# Tuning a helical minibinder against UPF0311 protein H681_06935

The binder covers a surface of the bacterial UPF0311 protein H681_06935 where a short helix lies beside several strands and their connecting loops. Nonpolar side chains line this patch, and charged ones sit around its rim. All structures and outcomes described here are computed, not measured.

Target sequence: MKLEPLMTMSVKASVPLEIGRVPHGQRLISAAGGGTFQGRRLSGDVLPGGGDWILVDNDGGWHLEVRLVLRTDDGARILMQHNGLLVANPRVITAVSRGESTEYGDTYFMIQPRFEVGDERYRWLNHLLAVGEGRLGPGWVEYRLYSLANGVSDESP

Starting binder, 67 residues: MSEKEKYAEDLEEIAEAAIEGLRNGMPRSEAILFFKLGYSYYIRRTGSTDPERYERLMEKLERAKRR

Predicted complex (target, then binder):
């Protein structure tokens, strides 16, 4: 198995709405305000109207459940759905509070996207699994996404 | 320094960062959210609520002026 670059994406995130304490932690809902994506095989805009149904668990994990619509430069619409895990630590919390951004690897921030698309030009997205890593800034999130492909990695376990 | 003291210092810094964010234009609800998430982290790491520290820091944050 090997990772192949798929795209980099930037998404604006609104101030979360607090639902409050629920049986499994704190429930937050954040609206996605749009964005952009860029890759070798596709590029375009993230449309506004998506969101993140965030659950902050009792151990400091942020469980992300996101739905976004992507619009390619050539007019295709793609549904992106991902779950993810962000382990927020004091360094990350203080950085974003101060209007600073994080770098990839500053904390554990990983996502598992899936795609749905009807447009023939992009139907290959319906049958792949992907992973990604993220970083945060004030009012935005950035992801680097990779598809999982068949093959042998040079770095064996 | 004990693990509990380290986490208490982290919580103090999180509160100061939230106040700084507020003063730099962050919405108050967001600043309070970040503080509450830092407090949840503190509880999980220490096993302690420390309600006097929470009330002091929350009151300080709630009284701070937004720019």
């Amino acid at each position: 198995m090997k990772l192949e670059p798929l795209m980099t994406m930037s998404v604006k995130a609104s101030v979360p709405l607090e639902i409050g304490r629920v049986p499994h932690g704190q429930r937050l809902i954040s609206a996605a305000g749009g964005g952009t994506f860029q890759g070798r095989r596709l590029s375009g805009d993230v449309l506004p109207g998506g969101g993140d149904w965030i659950l902050v668990d009792n151990d400091g994990g942020w469980h992300l459940e996101v739905r976004l619509v992507l619009r390619t430069d050539d007019g295709a619409r793609i549904l992106m759905q991902h779950n993810g895990l962000l382990v927020a630590n004091p360094r990350v919390i203080t950085a974003v509070s101060r209007g600073e951004s994080t770098e990839y690897g500053d904390t554990y921030f990983m996502i598992q996207p899936r795609f749905e698309v009807g447009d023939e030009r992009y139907r290959w997205l319906n049958h792949l699994l992907a992973v990604g890593e993220g970083r945060l800034g004030p009012g935005w999130v950035e992801y680097r996404l990779y598809s999982l492909a068949n093959g042998v990695s040079d770095e064996s376990p | 320094m004990s693990e509990k003291e380290k986490y208490a210092e982290d919580l103090e810094e999180i509160a100061e960062a939230a106040i700084e964010g507020l003063r730099n234009g962050m919405p108050r609800s967001e600043a309070i959210l970040f503080f509450k998430l830092g407090y949840s982290y503190y509880i999980r790491r220490t096993g302690s609520t420390d309600p006097e520290r929470y009330e002091r820091l929350m009151e300080k944050l709630e009284r701070a002026k937004r720019r």

The binder's first helix runs along the target's helix from Pro90 to Arg98. Its second helix crosses the strands, reaching the target's Glu18, Leu28, Val56 and Trp62. This design is the current lead until a variant outranks it.

## Step 1: Glu13 to Ser, Glu30 to Lys, Arg44 to Leu

Changing glutamate 13 to serine, glutamate 30 to lysine and arginine 44 to leucine leaves a much weaker predicted binder. In the current lead, Glu13 forms a salt bridge with the target's Arg98, Glu30 rests on its Val15, and Arg44 hydrogen-bonds to its Asn58 backbone. Serine cannot keep that bridge, nor a leucine side chain that hydrogen bond. The variant has no reliable docking, however, and the blame cannot be divided.

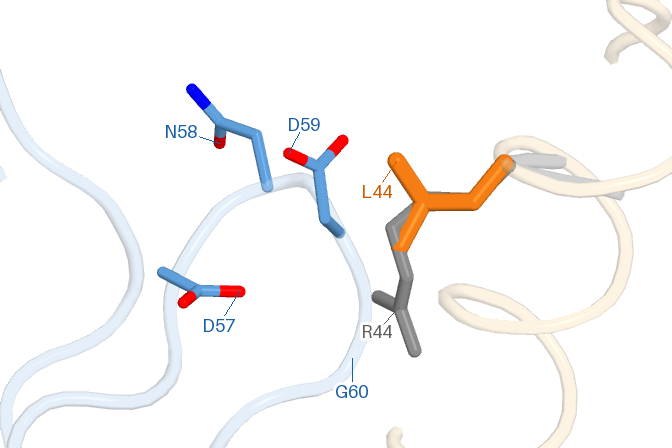
Arginine 44 to leucine, overlaid on the earlier pose near the target's Asn58 and Asp59, with the old side chain gray, the new one orange and target residues blue. Dashes in these pictures mark polar contacts in a single prediction; some don't hold up in repeat predictions, and the text doesn't count them.

## Step 2: Ala17 to Leu

If alanine 17 to leucine goes ahead, the current lead is predicted to remain the better binder by far. Ala17, on the first helix, fits against the target's Thr94 and Arg98. With leucine the complex becomes uncertain, probably because the helices approach too closely here for a larger side chain.

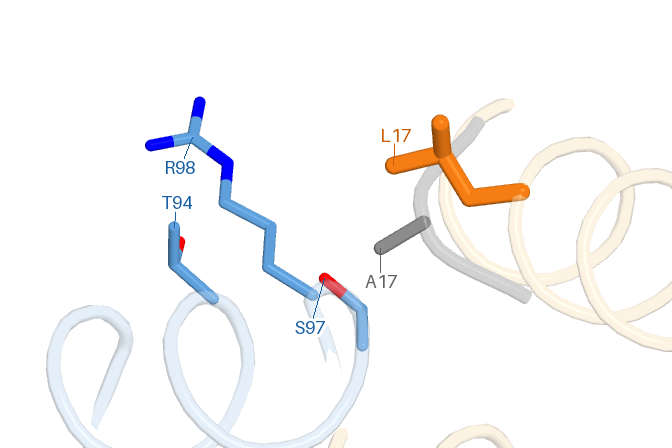
Alanine 17 to leucine, with the target's Thr94, Ser97 and Arg98.

## Step 3: Ala17 to Pro, Glu20 to Asp, Leu33 to Tyr

With alanine 17 to proline, glutamate 20 to aspartate and leucine 33 to tyrosine, the binder likely ranks far below the current lead. No dependable pose emerges, and each substitution is suspect. Proline disrupts helical hydrogen bonding, aspartate shortens the side chain that pairs with the target's Arg98, and tyrosine adds bulk where Leu33 meets the target's Pro16, Glu18 and Leu28.

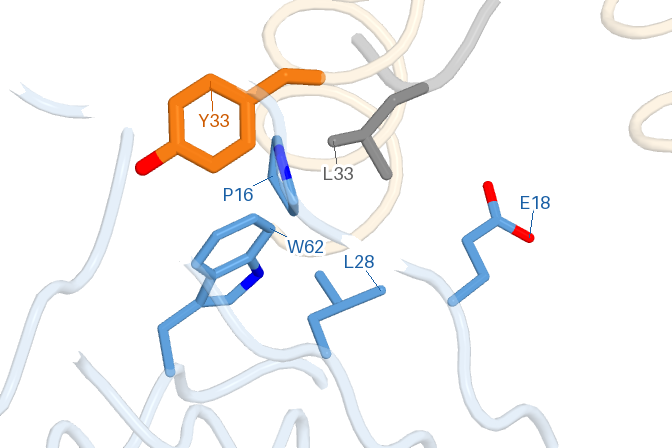
Leucine 33 to tyrosine, with the target's Pro16, Glu18, Leu28 and Trp62.

## Step 4: Met26 to Tyr, Leu37 to Tyr, Arg44 to Pro

Together, methionine 26 to tyrosine, leucine 37 to tyrosine and arginine 44 to proline seem to hurt predicted binding. Met26, in the loop between the binder's helices, lies on the target's Ser97, while Leu37 covers its Val56 and Trp62. The rings may crowd these sites, or proline may distort the second helix, but the placement is too uncertain to tell.

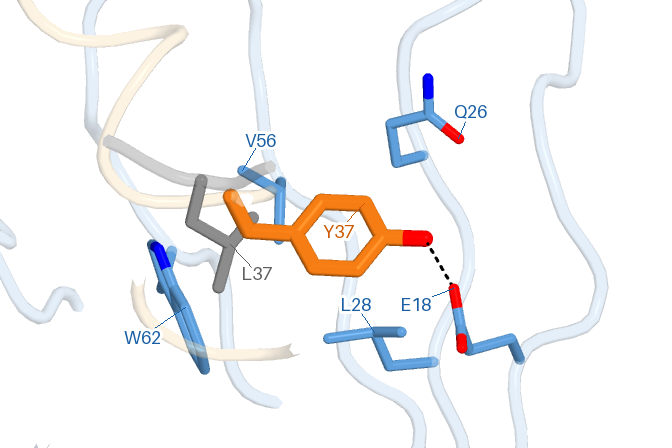
Leucine 37 to tyrosine, with the target's Leu28, Val56 and Trp62.

## Step 5: Gly21 to Ser

With glycine 21 to serine, the predicted affinity falls sharply. Gly21, late in the first helix, only grazes the target's Ser97, yet this small addition leaves no convincing complex. The contacts alone do not explain it, though there may simply be no room for a side chain.

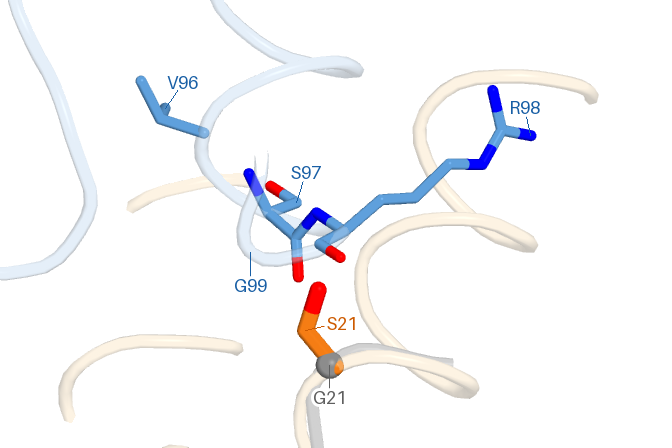
Glycine 21 to serine, overlaid on the earlier pose near the target's Val96, Ser97 and Arg98.

## Step 6: Asp10 to Phe, Met26 to Gln, Gly38 to Lys

Changing aspartate 10 to phenylalanine, methionine 26 to glutamine and glycine 38 to lysine leaves a far weaker binder in the prediction. The original residues meet the target's Pro90, Ser97 and, faintly, Ile93, respectively. A long, charged lysine beside nonpolar Ile93 looks unfavorable, but with no trustworthy pose it cannot be singled out.

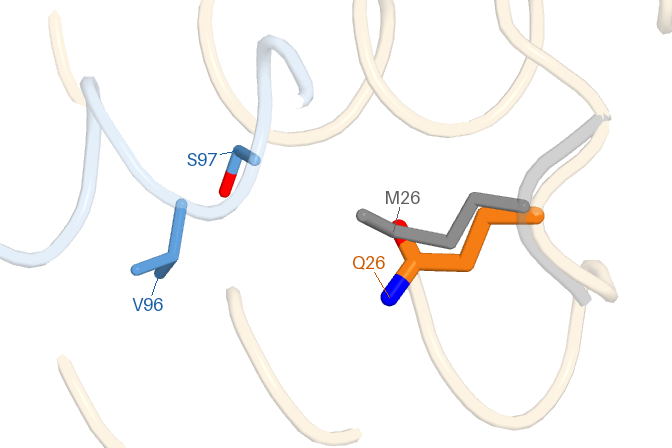
Methionine 26 to glutamine, overlaid on the earlier pose beside the target's Val96 and Ser97.

## Step 7: Leu33 to Ile, Lys36 to Arg, Arg44 to Phe

If leucine 33 to isoleucine, lysine 36 to arginine and arginine 44 to phenylalanine go ahead, the current lead is expected to stay the better binder. All lie on the second helix. Arginine could in principle keep Lys36's salt bridge to the target's Glu18, but isoleucine reshapes the contact with its Leu28, and phenylalanine cannot hydrogen-bond to its Asn58 backbone. The docking is too doubtful to show which matters.

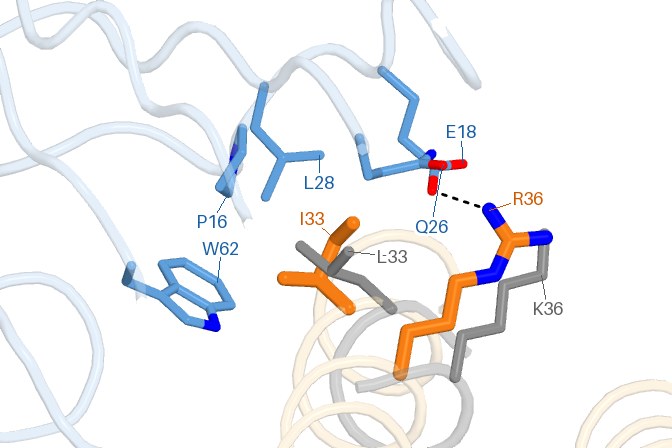
Leucine 33 to isoleucine and lysine 36 to arginine, with the target's Glu18, Gln26 and Leu28.

## Step 8: Tyr41 to Met

With tyrosine 41 to methionine, the binder likely ranks below the current lead. Tyr41, on the second helix, rests on the target's Pro90. Methionine keeps that contact and also reaches Ala88 and Asn89, so touching more residues is not enough. A rigid aromatic ring may suit the proline better than a flexible chain does.

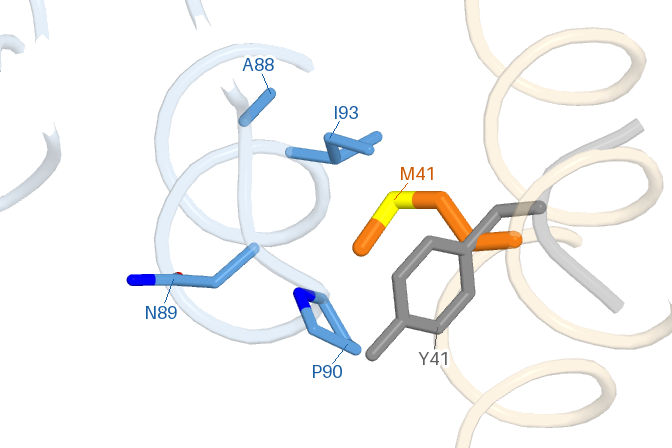
Tyrosine 41 to methionine, with the target's Ala88, Asn89 and Pro90.

## Step 9: Gly21 to Arg, Met26 to Trp, Glu30 to Phe

The combination of glycine 21 to arginine, methionine 26 to tryptophan and glutamate 30 to phenylalanine seems to hurt predicted binding badly. It adds bulk where the binder meets the target's Ser97 and Val15, and no credible pose results. Since even serine at position 21 is costly, the arginine may be enough to account for this.

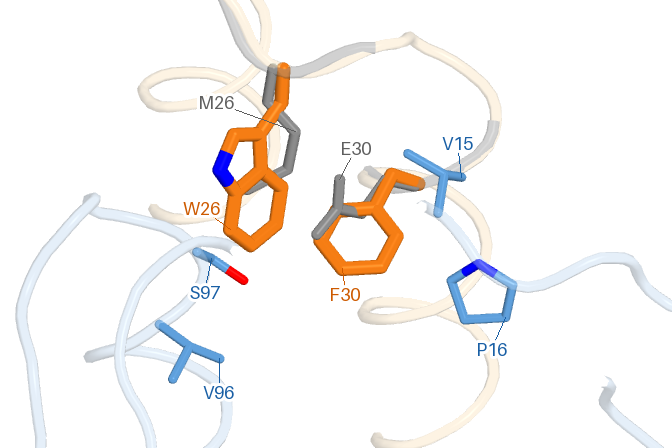
Glutamate 30 to phenylalanine and methionine 26 to tryptophan, overlaid on the earlier pose near the target's Val15, Pro16, Val96 and Ser97.

## Step 10: Ile14 to Leu

With isoleucine 14 to leucine, the modelled affinity falls. Ile14, on the first helix, sits against the target's Pro90 and Ile93. Leucine keeps Ile93 but trades Pro90 for Thr94, while the binder's Phe34 gains contact with Ile93. The two isomers differ in where they branch, so this site appears to select for shape as well as hydrophobicity.

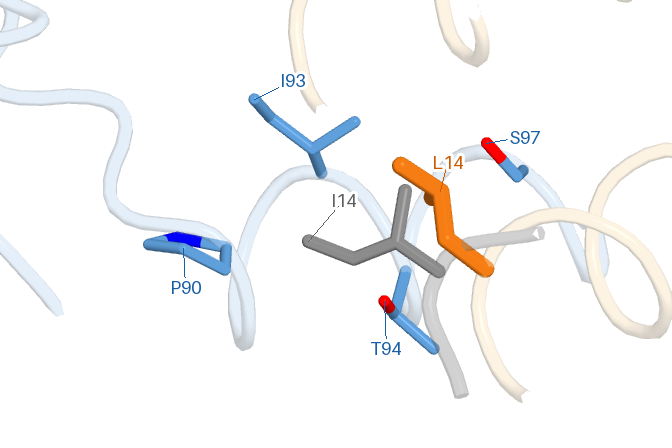
Isoleucine 14 to leucine, with the target's Pro90, Ile93 and Thr94.

## Step 11: Asp10 to Thr

Changing aspartate 10 to threonine leaves a much weaker predicted binder. Asp10, on the first helix, lies against the target's Pro90, and without it the binder has no well-defined placement. That modest contact does not explain so large a loss, although aspartate's charge or shape may matter.

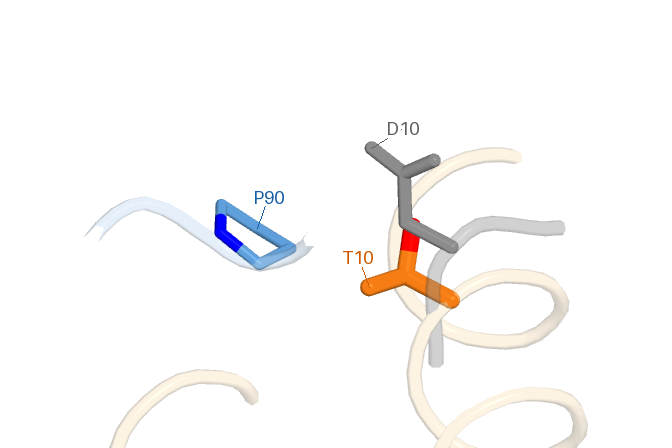
Aspartate 10 to threonine, with the target's Pro90.

## Step 12: Ala18 to His

If alanine 18 to histidine goes ahead, the current lead is predicted to be much the better binder. Ala18, on the first helix, just brushes the target's Ser97. The variant docks unreliably, perhaps because a rigid, polar ring fits poorly near the target's nonpolar Ile93.

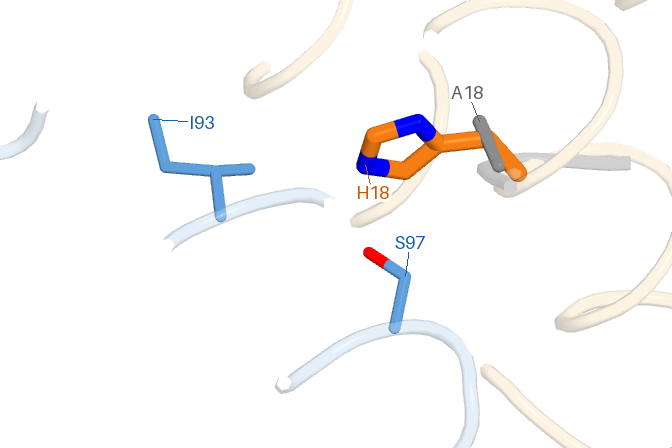
Alanine 18 to histidine, with the target's Ile93 and Ser97.

## Step 13: Glu30 to Leu

With glutamate 30 to leucine, the binder likely ranks far above the current lead. Glu30, early in the second helix, lies on the target's Val15, whereas leucine only skims Val15, Pro16 and Glu18. The larger changes are nearby. The binder's Ser29 gains a hydrogen bond to the target's Glu18, and Lys36 loses its salt bridge to it. The binder's Phe34 moves from Ser97 to Trp62, and its Leu33 leaves Pro16.

Removing a negative charge near Glu18 may let the helix settle better. Lysine and phenylalanine also remove that charge, but other substitutions may have masked any benefit. This variant becomes the current lead.

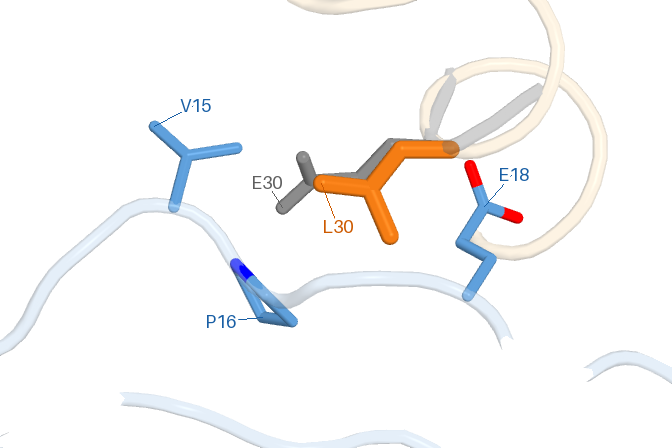
Glutamate 30 to leucine, with the old binder overlaid on the new pose near the target's Val15, Pro16 and Glu18.

## Step 14: Leu33 to Ile

On its own, leucine 33 to isoleucine seems to hurt predicted binding. Leu33 now nestles against the target's Gln26 and Leu28, while isoleucine loses Leu28 and makes only glancing contact with Glu18 and Gln26. Branching closer to the backbone probably keeps it from filling the same space.

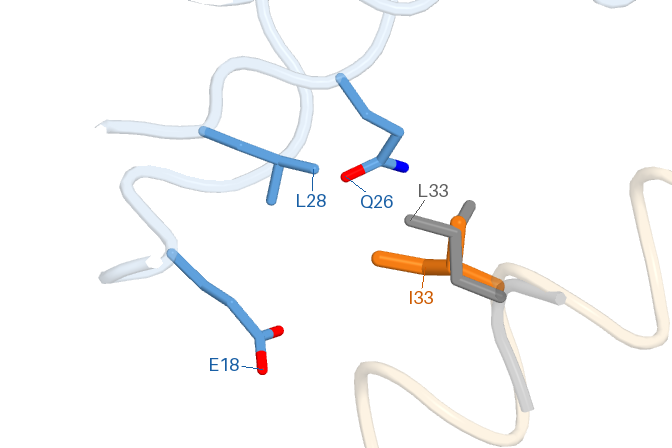
Leucine 33 to isoleucine, with the target's Glu18, Gln26 and Leu28.

## Step 15: Glu20 to Pro, Leu37 to Ile, Tyr41 to Val

With glutamate 20 to proline, leucine 37 to isoleucine and tyrosine 41 to valine, the computed affinity drops steeply. Ile37 still covers the target's Val56 and Trp62, but Pro20 cannot form the salt bridge to Arg98, and Val41 leaves Asn89 and Pro90 to graze the loop around Asp59.

The whole binder shifts. Its Glu13 loses Thr94 and Arg98, and its Ile14 loses Pro90. Its Asn24 gains a hydrogen bond to the Arg98 backbone and its Met26 reaches Val96 and Pro138, but these apparently cannot make up for the loosened hold on the target's helix.

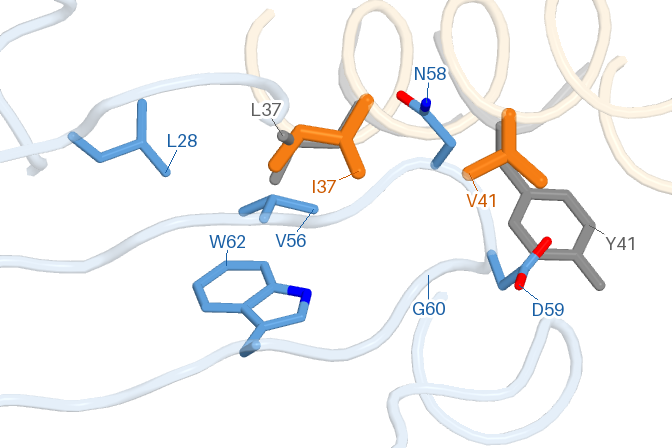
Leucine 37 to isoleucine and tyrosine 41 to valine, with the old binder overlaid on the new pose near the target's Val56, Asp59 and Trp62.

## Step 16: Ser40 to Ala

Changing serine 40 to alanine leaves an about equally good predicted binder. On the second helix, serine lightly touches the target's Asn58, and alanine lightly touches Asp59. The hydroxyl appears to contribute little at this edge, and the current lead keeps Ser40.

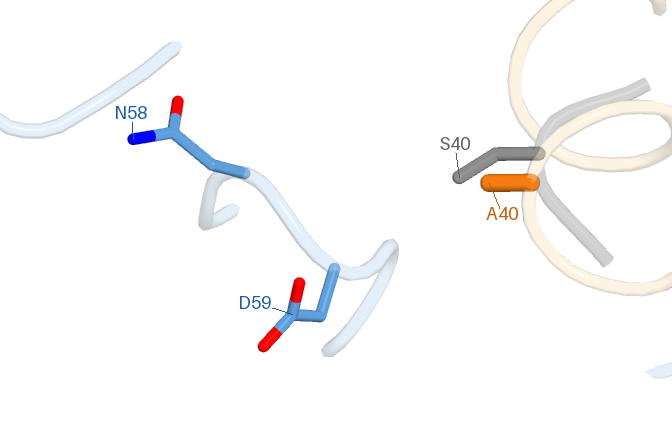
Serine 40 to alanine, with the target's Asn58 and Asp59.

## Step 17: Ala18 to Leu, Phe34 to Leu, Leu37 to Ser

If alanine 18 to leucine, phenylalanine 34 to leucine and leucine 37 to serine go ahead, the current lead is predicted to be outperformed. Leu18 reaches the target's Ile93, where alanine only brushed Ser97. Leu34 keeps Trp62 and exchanges Val96 for Ile93. Ser37 replaces nonpolar contact with Val56 and Trp62 by a hydrogen bond to Trp62. Meanwhile, the binder's Leu33 extends onto Val56 and Trp62, and its Met26 onto Val96.

This looks like coordinated repacking, with neighbors covering the surfaces that the smaller side chains vacate. It also suggests that histidine's trouble at position 18 is shape or polarity more than size. No single substitution can take the credit, and all three carry forward.

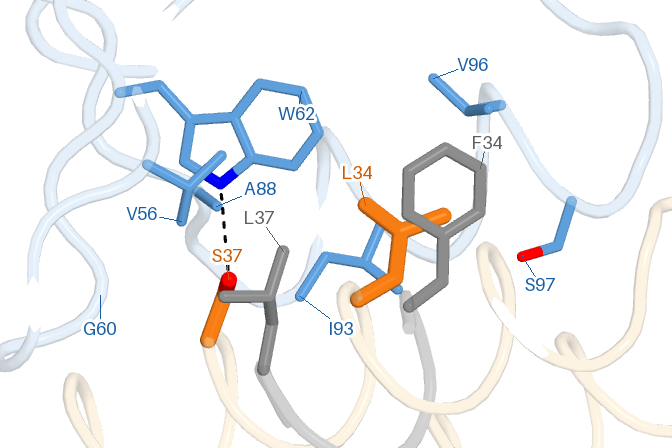
Phenylalanine 34 to leucine and leucine 37 to serine, with the target's Val56, Trp62, Ile93 and Val96.

## What this target wants from a binder

The best design carries Leu18, Leu30, Leu34 and Ser37. Its interface is modelled with confidence, and it is predicted to bind far better than the starting design.

Final binder: MSEKEKYAEDLEEIAEALIEGLRNGMPRSLAILLFKSGYSYYIRRTGSTDPERYERLMEKLERAKRR

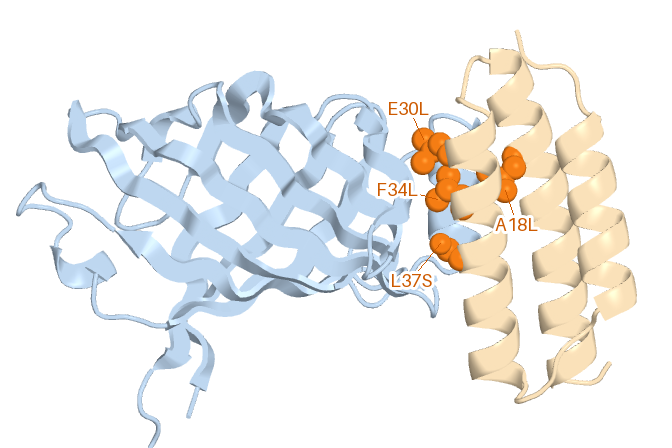
The final complex, with the target pale blue, the binder pale orange and the side chains that differ from the start as orange spheres.

Along the target's helix, the predictions favor a close, shape-specific fit. The binder's Asp10, Ile14 and aromatic Tyr41 gather around Pro90, while Ile14, Leu18 and Leu34 cover Ile93. Positions 17 and 21 do best as alanine and glycine. Glu13 and Glu20 pair with the target's Arg98, and Met26 lies on Val96 and Ser97, though none of these three was varied alone.

Across the strands, the predictions favor leucine at binder position 33, spanning the target's Gln26, Leu28, Val56 and Trp62. Leucine in place of glutamate at position 30 gives the largest computed gain. Polar groups serve where they have partners: the binder's Ser29 with Glu18, Arg44 with the Asp59 backbone and, in the repacked interface, Ser37 with Trp62. Position 40 accepts serine or alanine.

The predictions argue against added bulk at binder positions 17 and 21, threonine at 10, histidine at 18 and methionine at 41. Helical prolines appear only in poorer combinations and are best treated with caution. Leucine and isoleucine should not be assumed interchangeable, since the swap lowers predicted binding at both 14 and 33.